The starting design is a nanobody modelled against 3'-phosphatase, 5'-polynucleotide kinase. All structures and outcomes here are computed predictions, and none has been measured.

Target: MSKMLYIVRGLPGSGKSTLASALSLEGLYPHFENDMFWYDDDGNYNWDASKVTLAAKWCKDNVEDMMRMGYDRIVVSNTFTKEKYVQEYIDMAISHRYSYTVIVVENRHGSKSIHDVPDRVVDRMERQLKNCIKLK

Starting nanobody: QVQLQESGGGLVQAGGSLRLSCAASGYTISAYRVGWYRQAPGKEREFVAAIGVNGSTRYADSVKGRFTISRDNAKNTVYLQMNSLKPEDTAVYYCAAALPGYDEYHYWGQGTQVTVSS

Predicted complex (target, then binder):
Amino acid sequence: MSKMLYIVRGLPGSGKSTLASALSLEGLYPHFENDMFWYDDDGNYNWDASKVTLAAKWCKDNVEDMMRMGYDRIVVSNTFTKEKYVQEYIDMAISHRYSYTVIVVENRHGSKSIHDVPDRVVDRMERQLKNCIKLK
Amino acid sequence: QVQLQESGGGLVQAGGSLRLSCAASGYTISAYRVGWYRQAPGKEREFVAAIGVNGSTRYADSVKGRFTISRDNAKNTVYLQMNSLKPEDTAVYYCAAALPGYDEYHYWGQGTQVTVSS
Repeated sequence: MSKMLYIVRGLPGSGKSTLASALSLEGLYPHFENDMFWYDDDGNYNWDASKVTLAAKWCKDNVEDMMRMGYDRIVVSNTFTKEKYVQEYIDMAISHRYSYTVIVVENRHGSKSIHDVPDRVVDRMERQLKNCIKLK
Repeated sequence: QVQLQESGGGLVQAGGSLRLSCAASGYTISAYRVGWYRQAPGKEREFVAAIGVNGSTRYADSVKGRFTISRDNAKNTVYLQMNSLKPEDTAVYYCAAALPGYDEYHYWGQGTQVTVSS
């Protein structure tokens, strides 16, 4: 019973989504991230600060649904700037008898996010992620 | 394999109602933008309604106020509630699903016939 949850951490533009896509074998296995929530009825990306909690819940609910369906591999990729959000997925994996691994993708090229996230928000996310890593 | 299956079509009198279902298997439907399209004999396939991953909805002008698209993630199903049906609504109805960030639909169902008699 080799059921695995891959938890991929990294800043916007770090290559996180590229690695996550590779781990999911280009869509053969389920892959989710909070940012997928922002797509509207016409396929446009529409970020909304008032719904950030809904996006996170949506992502967790989808990962859990795939565990209930018994997929051998599931990938979740988010910035995960706070350790508590990673722990929520770890606890979910344990409760569904999934193994898990956490992968941190560091941005070595300084690429910008393709989702039009303001620089101020990206800078805050970077500080949060560095703080989480140092405390562990 | 990802598959979409429409159901709920049939024969109904003008002014009546039907609810179409688009059930997904092999993946979670909540991760996709889902649309309903219809095609009458001799006509091109036309847009009816869509629901985004974020829950936003859009309708063709010809169905606004009469049709409602909704999503039930627990049942892995998207619905099209069709009220005040008209003979002009007679068509094969298809559901389609698109991955986040893509304009084109990747998966299509086989279709369900809706026939509205006068």

Residues are numbered sequentially along each chain, without an antibody numbering scheme. The nanobody's first binding loop, CDR1, lies against target F32 and the helix bearing W58, N62 and M66. CDR2 follows the target from F37 into an acidic loop containing D40, D41 and D42. In CDR3, P100 rests on target M36 and Y39.

Each variant is made from, and compared with, the parent sequence, meaning the best design so far.

## Variant 1: S30W, V53E, N54Y

Binder S30 hydrogen-bonds to target W58 and N62. Binder V53 lies against target F37 and W58, and both it and N54 form backbone hydrogen bonds with target Y39. What do S30W, V53E and N54Y do together?

Result: Computed binding goes down sharply, and the parent stays. The model finds no reliable placement for the nanobody. Crowding by the new rings or a charge among aromatic residues could be responsible, but the effects cannot be separated.

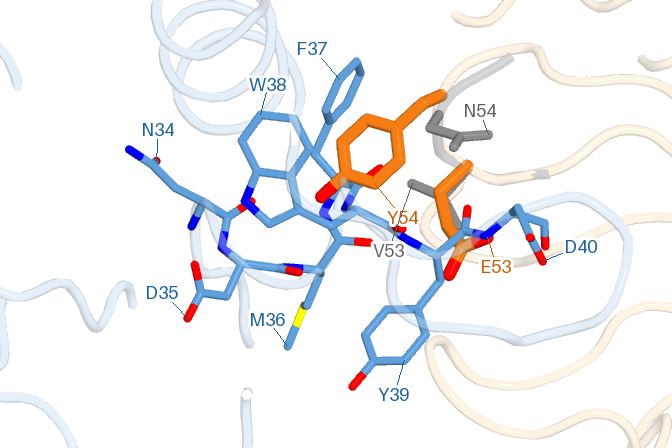
N54Y and V53E are overlaid on the parent's pose near target F37, W38 and Y39, with old side chains gray, new ones orange and target residues blue. Each close-up shows one of several predicted models, with close polar atoms joined by dashes; the text follows the consensus of the predictions, so the two can differ.

## Variant 2: G101S

In CDR3, G101 only grazes target Y39. How does adding a small polar side chain with G101S affect the design?

Result: The edit is expected to hurt and is not kept. Binder S101 now rests on target Y39, and binder R33 gains a hydrogen bond to the backbone of target D41. However, binder T28 loses its contacts with target F32 and N62, which may outweigh those gains.

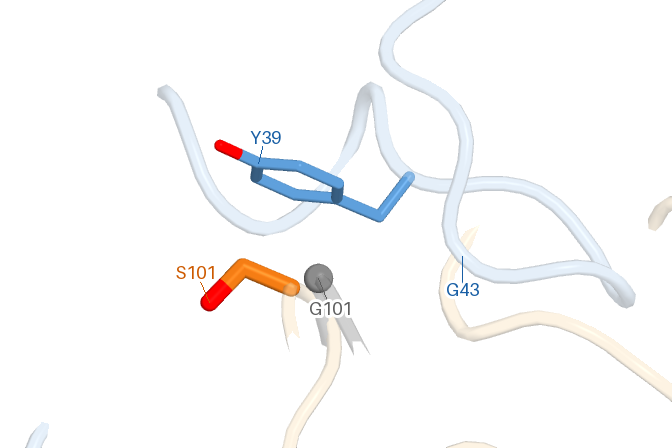
G101S is shown beside target Y39 and G43.

## Variant 3: E104K

E104, also in CDR3, has no lasting contact with the target. What happens when E104K reverses its charge?

Result: By the model, this variant is less likely to bind, so the parent stands. Its position on the target becomes uncertain, which the contacts do not explain.

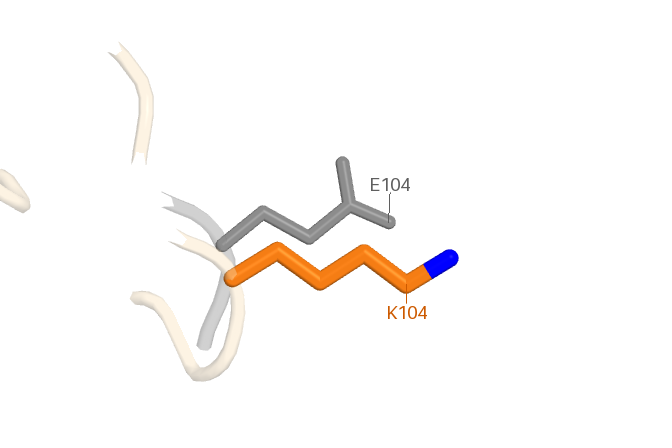
E104K is shown with no target residue close enough to draw.

## Variant 4: R33E

R33 in CDR1 lies against target D41, D42 and G43. How does the acidic replacement R33E fare?

Result: It is predicted to diminish binding greatly and is dropped. No dependable bound arrangement emerges. Arginine's positive charge probably suits the target's aspartates, whereas glutamate would repel them.

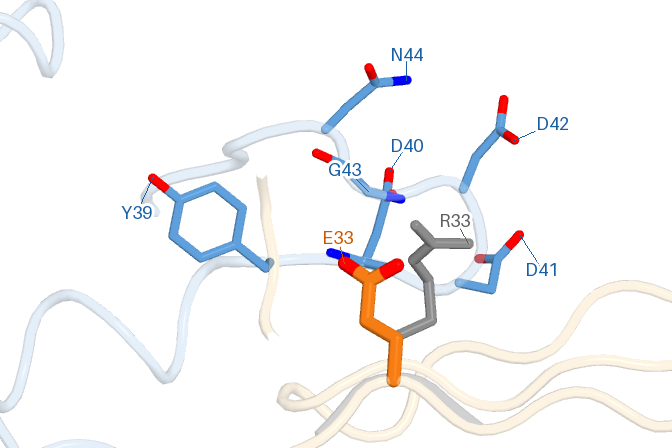
R33E is overlaid on the parent's pose beside target D41, D42 and G43.

## Variant 5: V53Y

The side chain of V53 in CDR2 touches target F37 and W58. What follows when V53Y brings another aromatic ring to this patch?

Result: Computed binding falls steeply, and valine stays. The model cannot settle on a complex, perhaps because a space that fits valine is too tight for tyrosine.

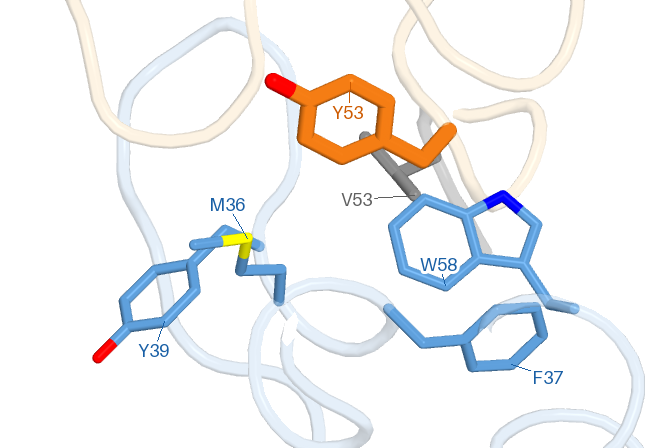
V53Y is shown with target M36, F37, Y39 and W58.

## Variant 6: R33T

R33T puts a short, neutral side chain where binder R33 reaches target D41, D42 and G43. What is the effect?

Result: The model makes binding much less likely, with no clear docking position, and the edit is discarded. Since threonine brings no negative charge, losing arginine's reach and positive charge appears costly in itself.

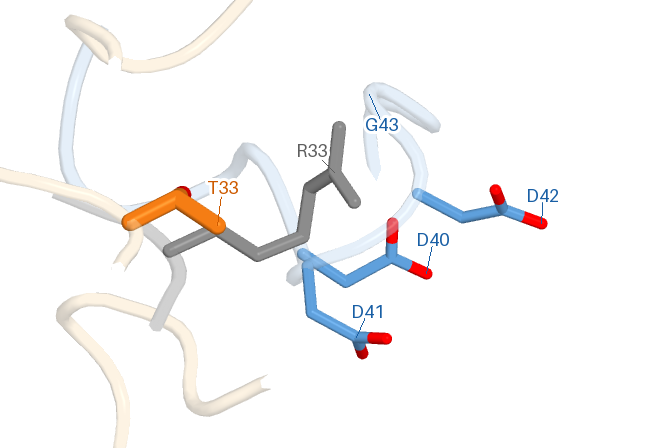
R33T is shown beside target D40 through G43.

## Variant 7: T28S, S30L, N54M

Binder T28 touches target F32 and M66 and, like binder S30, hydrogen-bonds to target N62. Binder N54 sits against target F37, Y39 and D40. How do T28S, S30L and N54M perform?

Result: Together they are expected to hurt badly, leaving the parent unchanged. The complex is poorly defined. Removing threonine's methyl group and making two polar positions hydrophobic could each contribute.

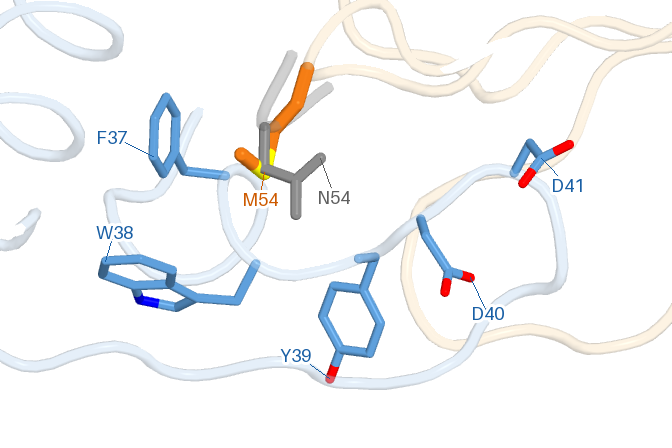
N54M is shown with target F37 through D41.

## Variant 8: S30D, A31Y, G52F

Binder S30 bonds to target W58 and N62, binder A31 rests on target F32, and binder G52 skims target Y39 through D41. What comes of S30D, A31Y and G52F?

Result: Computed binding drops far below the parent's, and none is kept. The nanobody has no convincing placement. Large rings may not fit where alanine and glycine sit, and aspartate may disturb the bonding to the target helix.

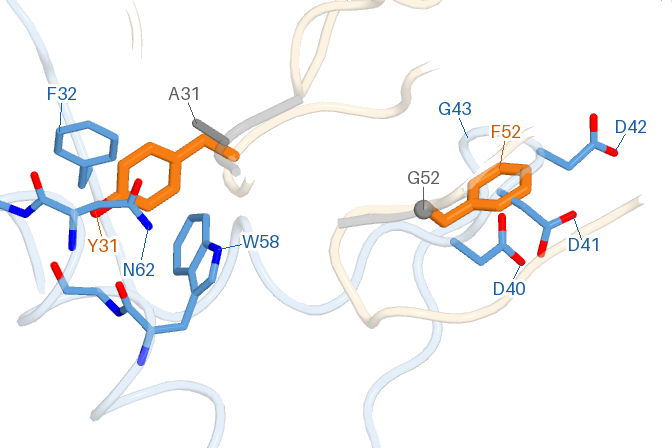
A31Y and G52F are overlaid on the parent's pose near target F32, D41, W58 and N62.

## Variant 9: G26D, V53I, S56N

Binder G26 makes a backbone hydrogen bond with target Y71, binder V53 contacts target F37 and W58, and binder S56 hydrogen-bonds to target D41. How do G26D, V53I and S56N change the prediction?

Result: The set is predicted to diminish binding strongly and is left behind. The binding geometry becomes unreliable. Even modest growth at binder positions 53 and 56 might upset a close fit, though the added negative charge could also matter.

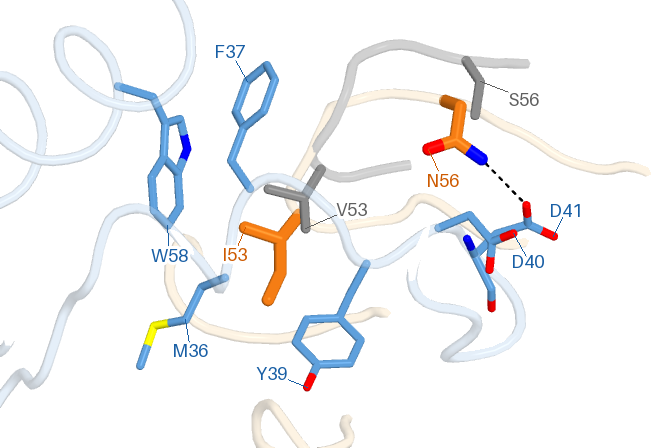
V53I and S56N are shown near target F37, Y39, D41 and W58.

## Variant 10: H106D

H106 in CDR3 makes no consistent contact with the target. Does H106D make a difference?

Result: Computed binding goes down a long way, so histidine remains. The model no longer places the nanobody with confidence, and direct contacts offer no explanation.

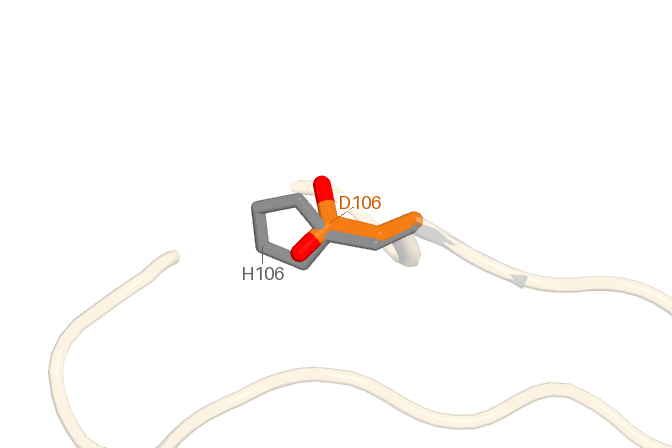
H106D is overlaid on the parent's pose, with no target residue near enough to draw.

## Variant 11: T28F, R33N, R58N

Binder T28 contacts target F32, N62 and M66. Binder R33 and R58 both lie against target D41 and D42, with R58 forming salt bridges. What do T28F, R33N and R58N do?

Result: This variant is far less likely to bind, by the model, and is set aside. No well-defined complex forms. The likely costs are lost positive charge at the acidic loop and loss of the hydroxyl group near target N62.

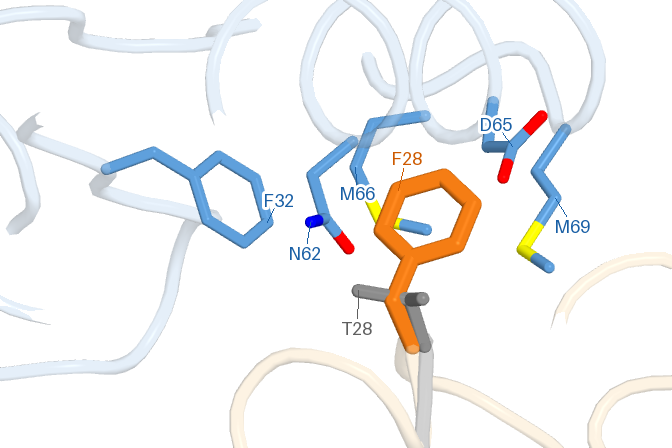
T28F is overlaid on the parent's pose near target F32, N62, D65 and M66.

## Variant 12: R58W

R58 in CDR2 pairs its charge with target D41 and D42. How does tryptophan compare in R58W?

Result: The swap is expected to hurt severely, and arginine is retained. The nanobody's placement is uncertain. Tryptophan offers a broad surface but cannot form salt bridges, suggesting that charge matters here.

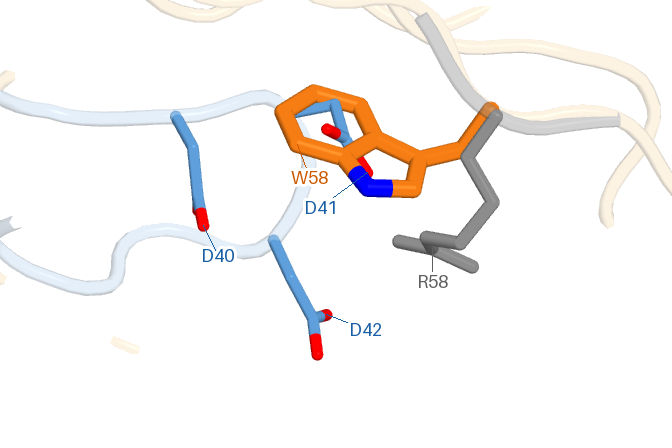
R58W is overlaid on the parent's pose beside target D40, D41 and D42.

## Variant 13: R33Y, N54R, Y102D

Binder R33 meets the target's acidic loop, binder N54 bonds to the backbone of target F37 and Y39, and binder Y102 has no regular partner. What results from R33Y, N54R and Y102D?

Result: Computed binding falls heavily, and the parent holds. The model gives no trustworthy arrangement. The loss of R33 may contribute, as its single edits suggest, but the other changes are not tested alone.

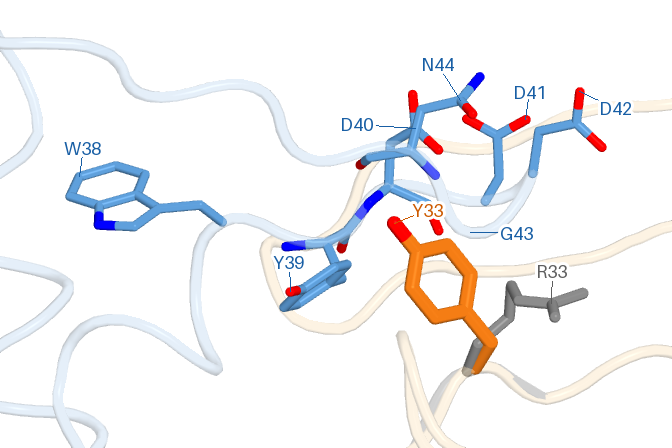
R33Y is overlaid on the parent's pose near target D40 through G43.

## Variant 14: G26R, Y32L, G101S

Binder G26 has a backbone hydrogen bond with target Y71, binder Y32 has no persistent contact, and binder G101 brushes target Y39. How does the combination G26R, Y32L and G101S fare?

Result: It is predicted to boost binding greatly, and all three edits enter the parent sequence. Binder R26 keeps the backbone bond, L32 still lacks a steady partner, and S101 rests on target Y39. Binder N54 shifts its packing from target F37 to W38, and binder A50 loses touch with target D41.

G101S alone lowers computed binding, so the gain probably depends on G26R, Y32L or the combination. Here binder T28 keeps its hydrogen bond to target N62, but the contacts do not explain so large an improvement.

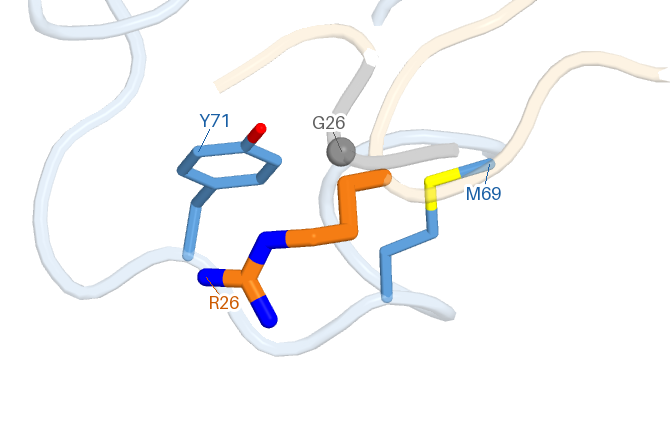
G26R is shown beside target M69 and Y71.

## Variant 15: Y27W

In the new parent, Y27 of CDR1 lies against target P30, F32 and M66. What does the larger ring system of Y27W do?

Result: Computed binding goes up, and the edit is kept. Binder W27 still touches target P30 and M66 but trades F32 for Y71. The broader indole plausibly covers this largely hydrophobic patch better.

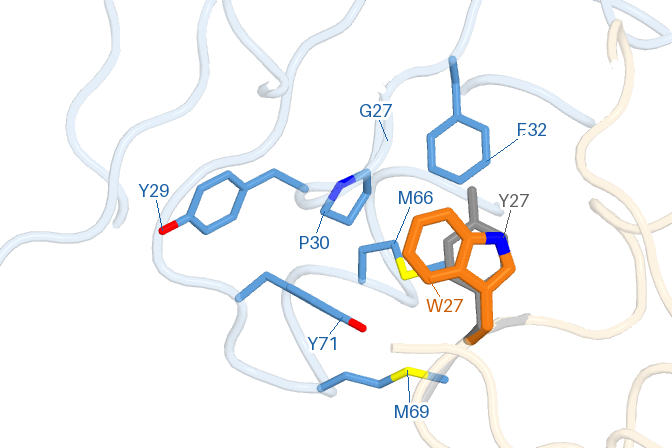
Y27W is shown among target P30, F32, M66 and Y71.

## What the target wants

The best design overall is variant 15, which carries G26R, Y27W, Y32L and G101S. Its interface is confidently modelled, and its predicted binding is far better than the starting design's.

Final nanobody: QVQLQESGGGLVQAGGSLRLSCAASRWTISALRVGWYRQAPGKEREFVAAIGVNGSTRYADSVKGRFTISRDNAKNTVYLQMNSLKPEDTAVYYCAAALPSYDEYHYWGQGTQVTVSS

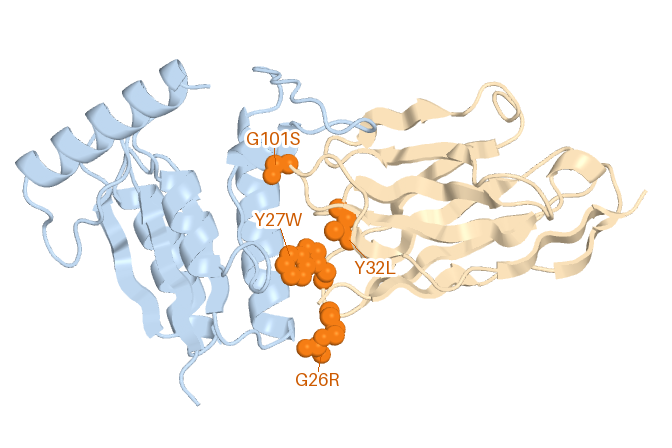
The final complex shows the target in pale blue and the binder in pale orange, with side chains changed from the start as orange spheres.

At the target's acidic loop, the predictions favor arginine at binder positions 33 and 58, alongside S56, which hydrogen-bonds to target D41. Against target F37 and W58, they favor the compact V53, with backbone bonds from binder V53 and N54 holding CDR2 to target Y39.

Around the target helix and F32, the favored design keeps the small binder residues T28, S30 and A31, the first two hydrogen-bonding to target N62. These positions, like 54 and 56, are edited only in groups, so their individual needs are less certain.

Aromatic bulk is favored at binder position 27, where tryptophan spans target P30, M66 and Y71. Binder P100 and S101 cover target M36 and Y39, with S101 favored only in the company of R26 and L32.

The predictions argue against replacing R33 or R58, putting a large ring at position 53, or enlarging several small interface residues at once. They also caution against treating binder E104 and H106 as free to change simply because they lack steady contacts.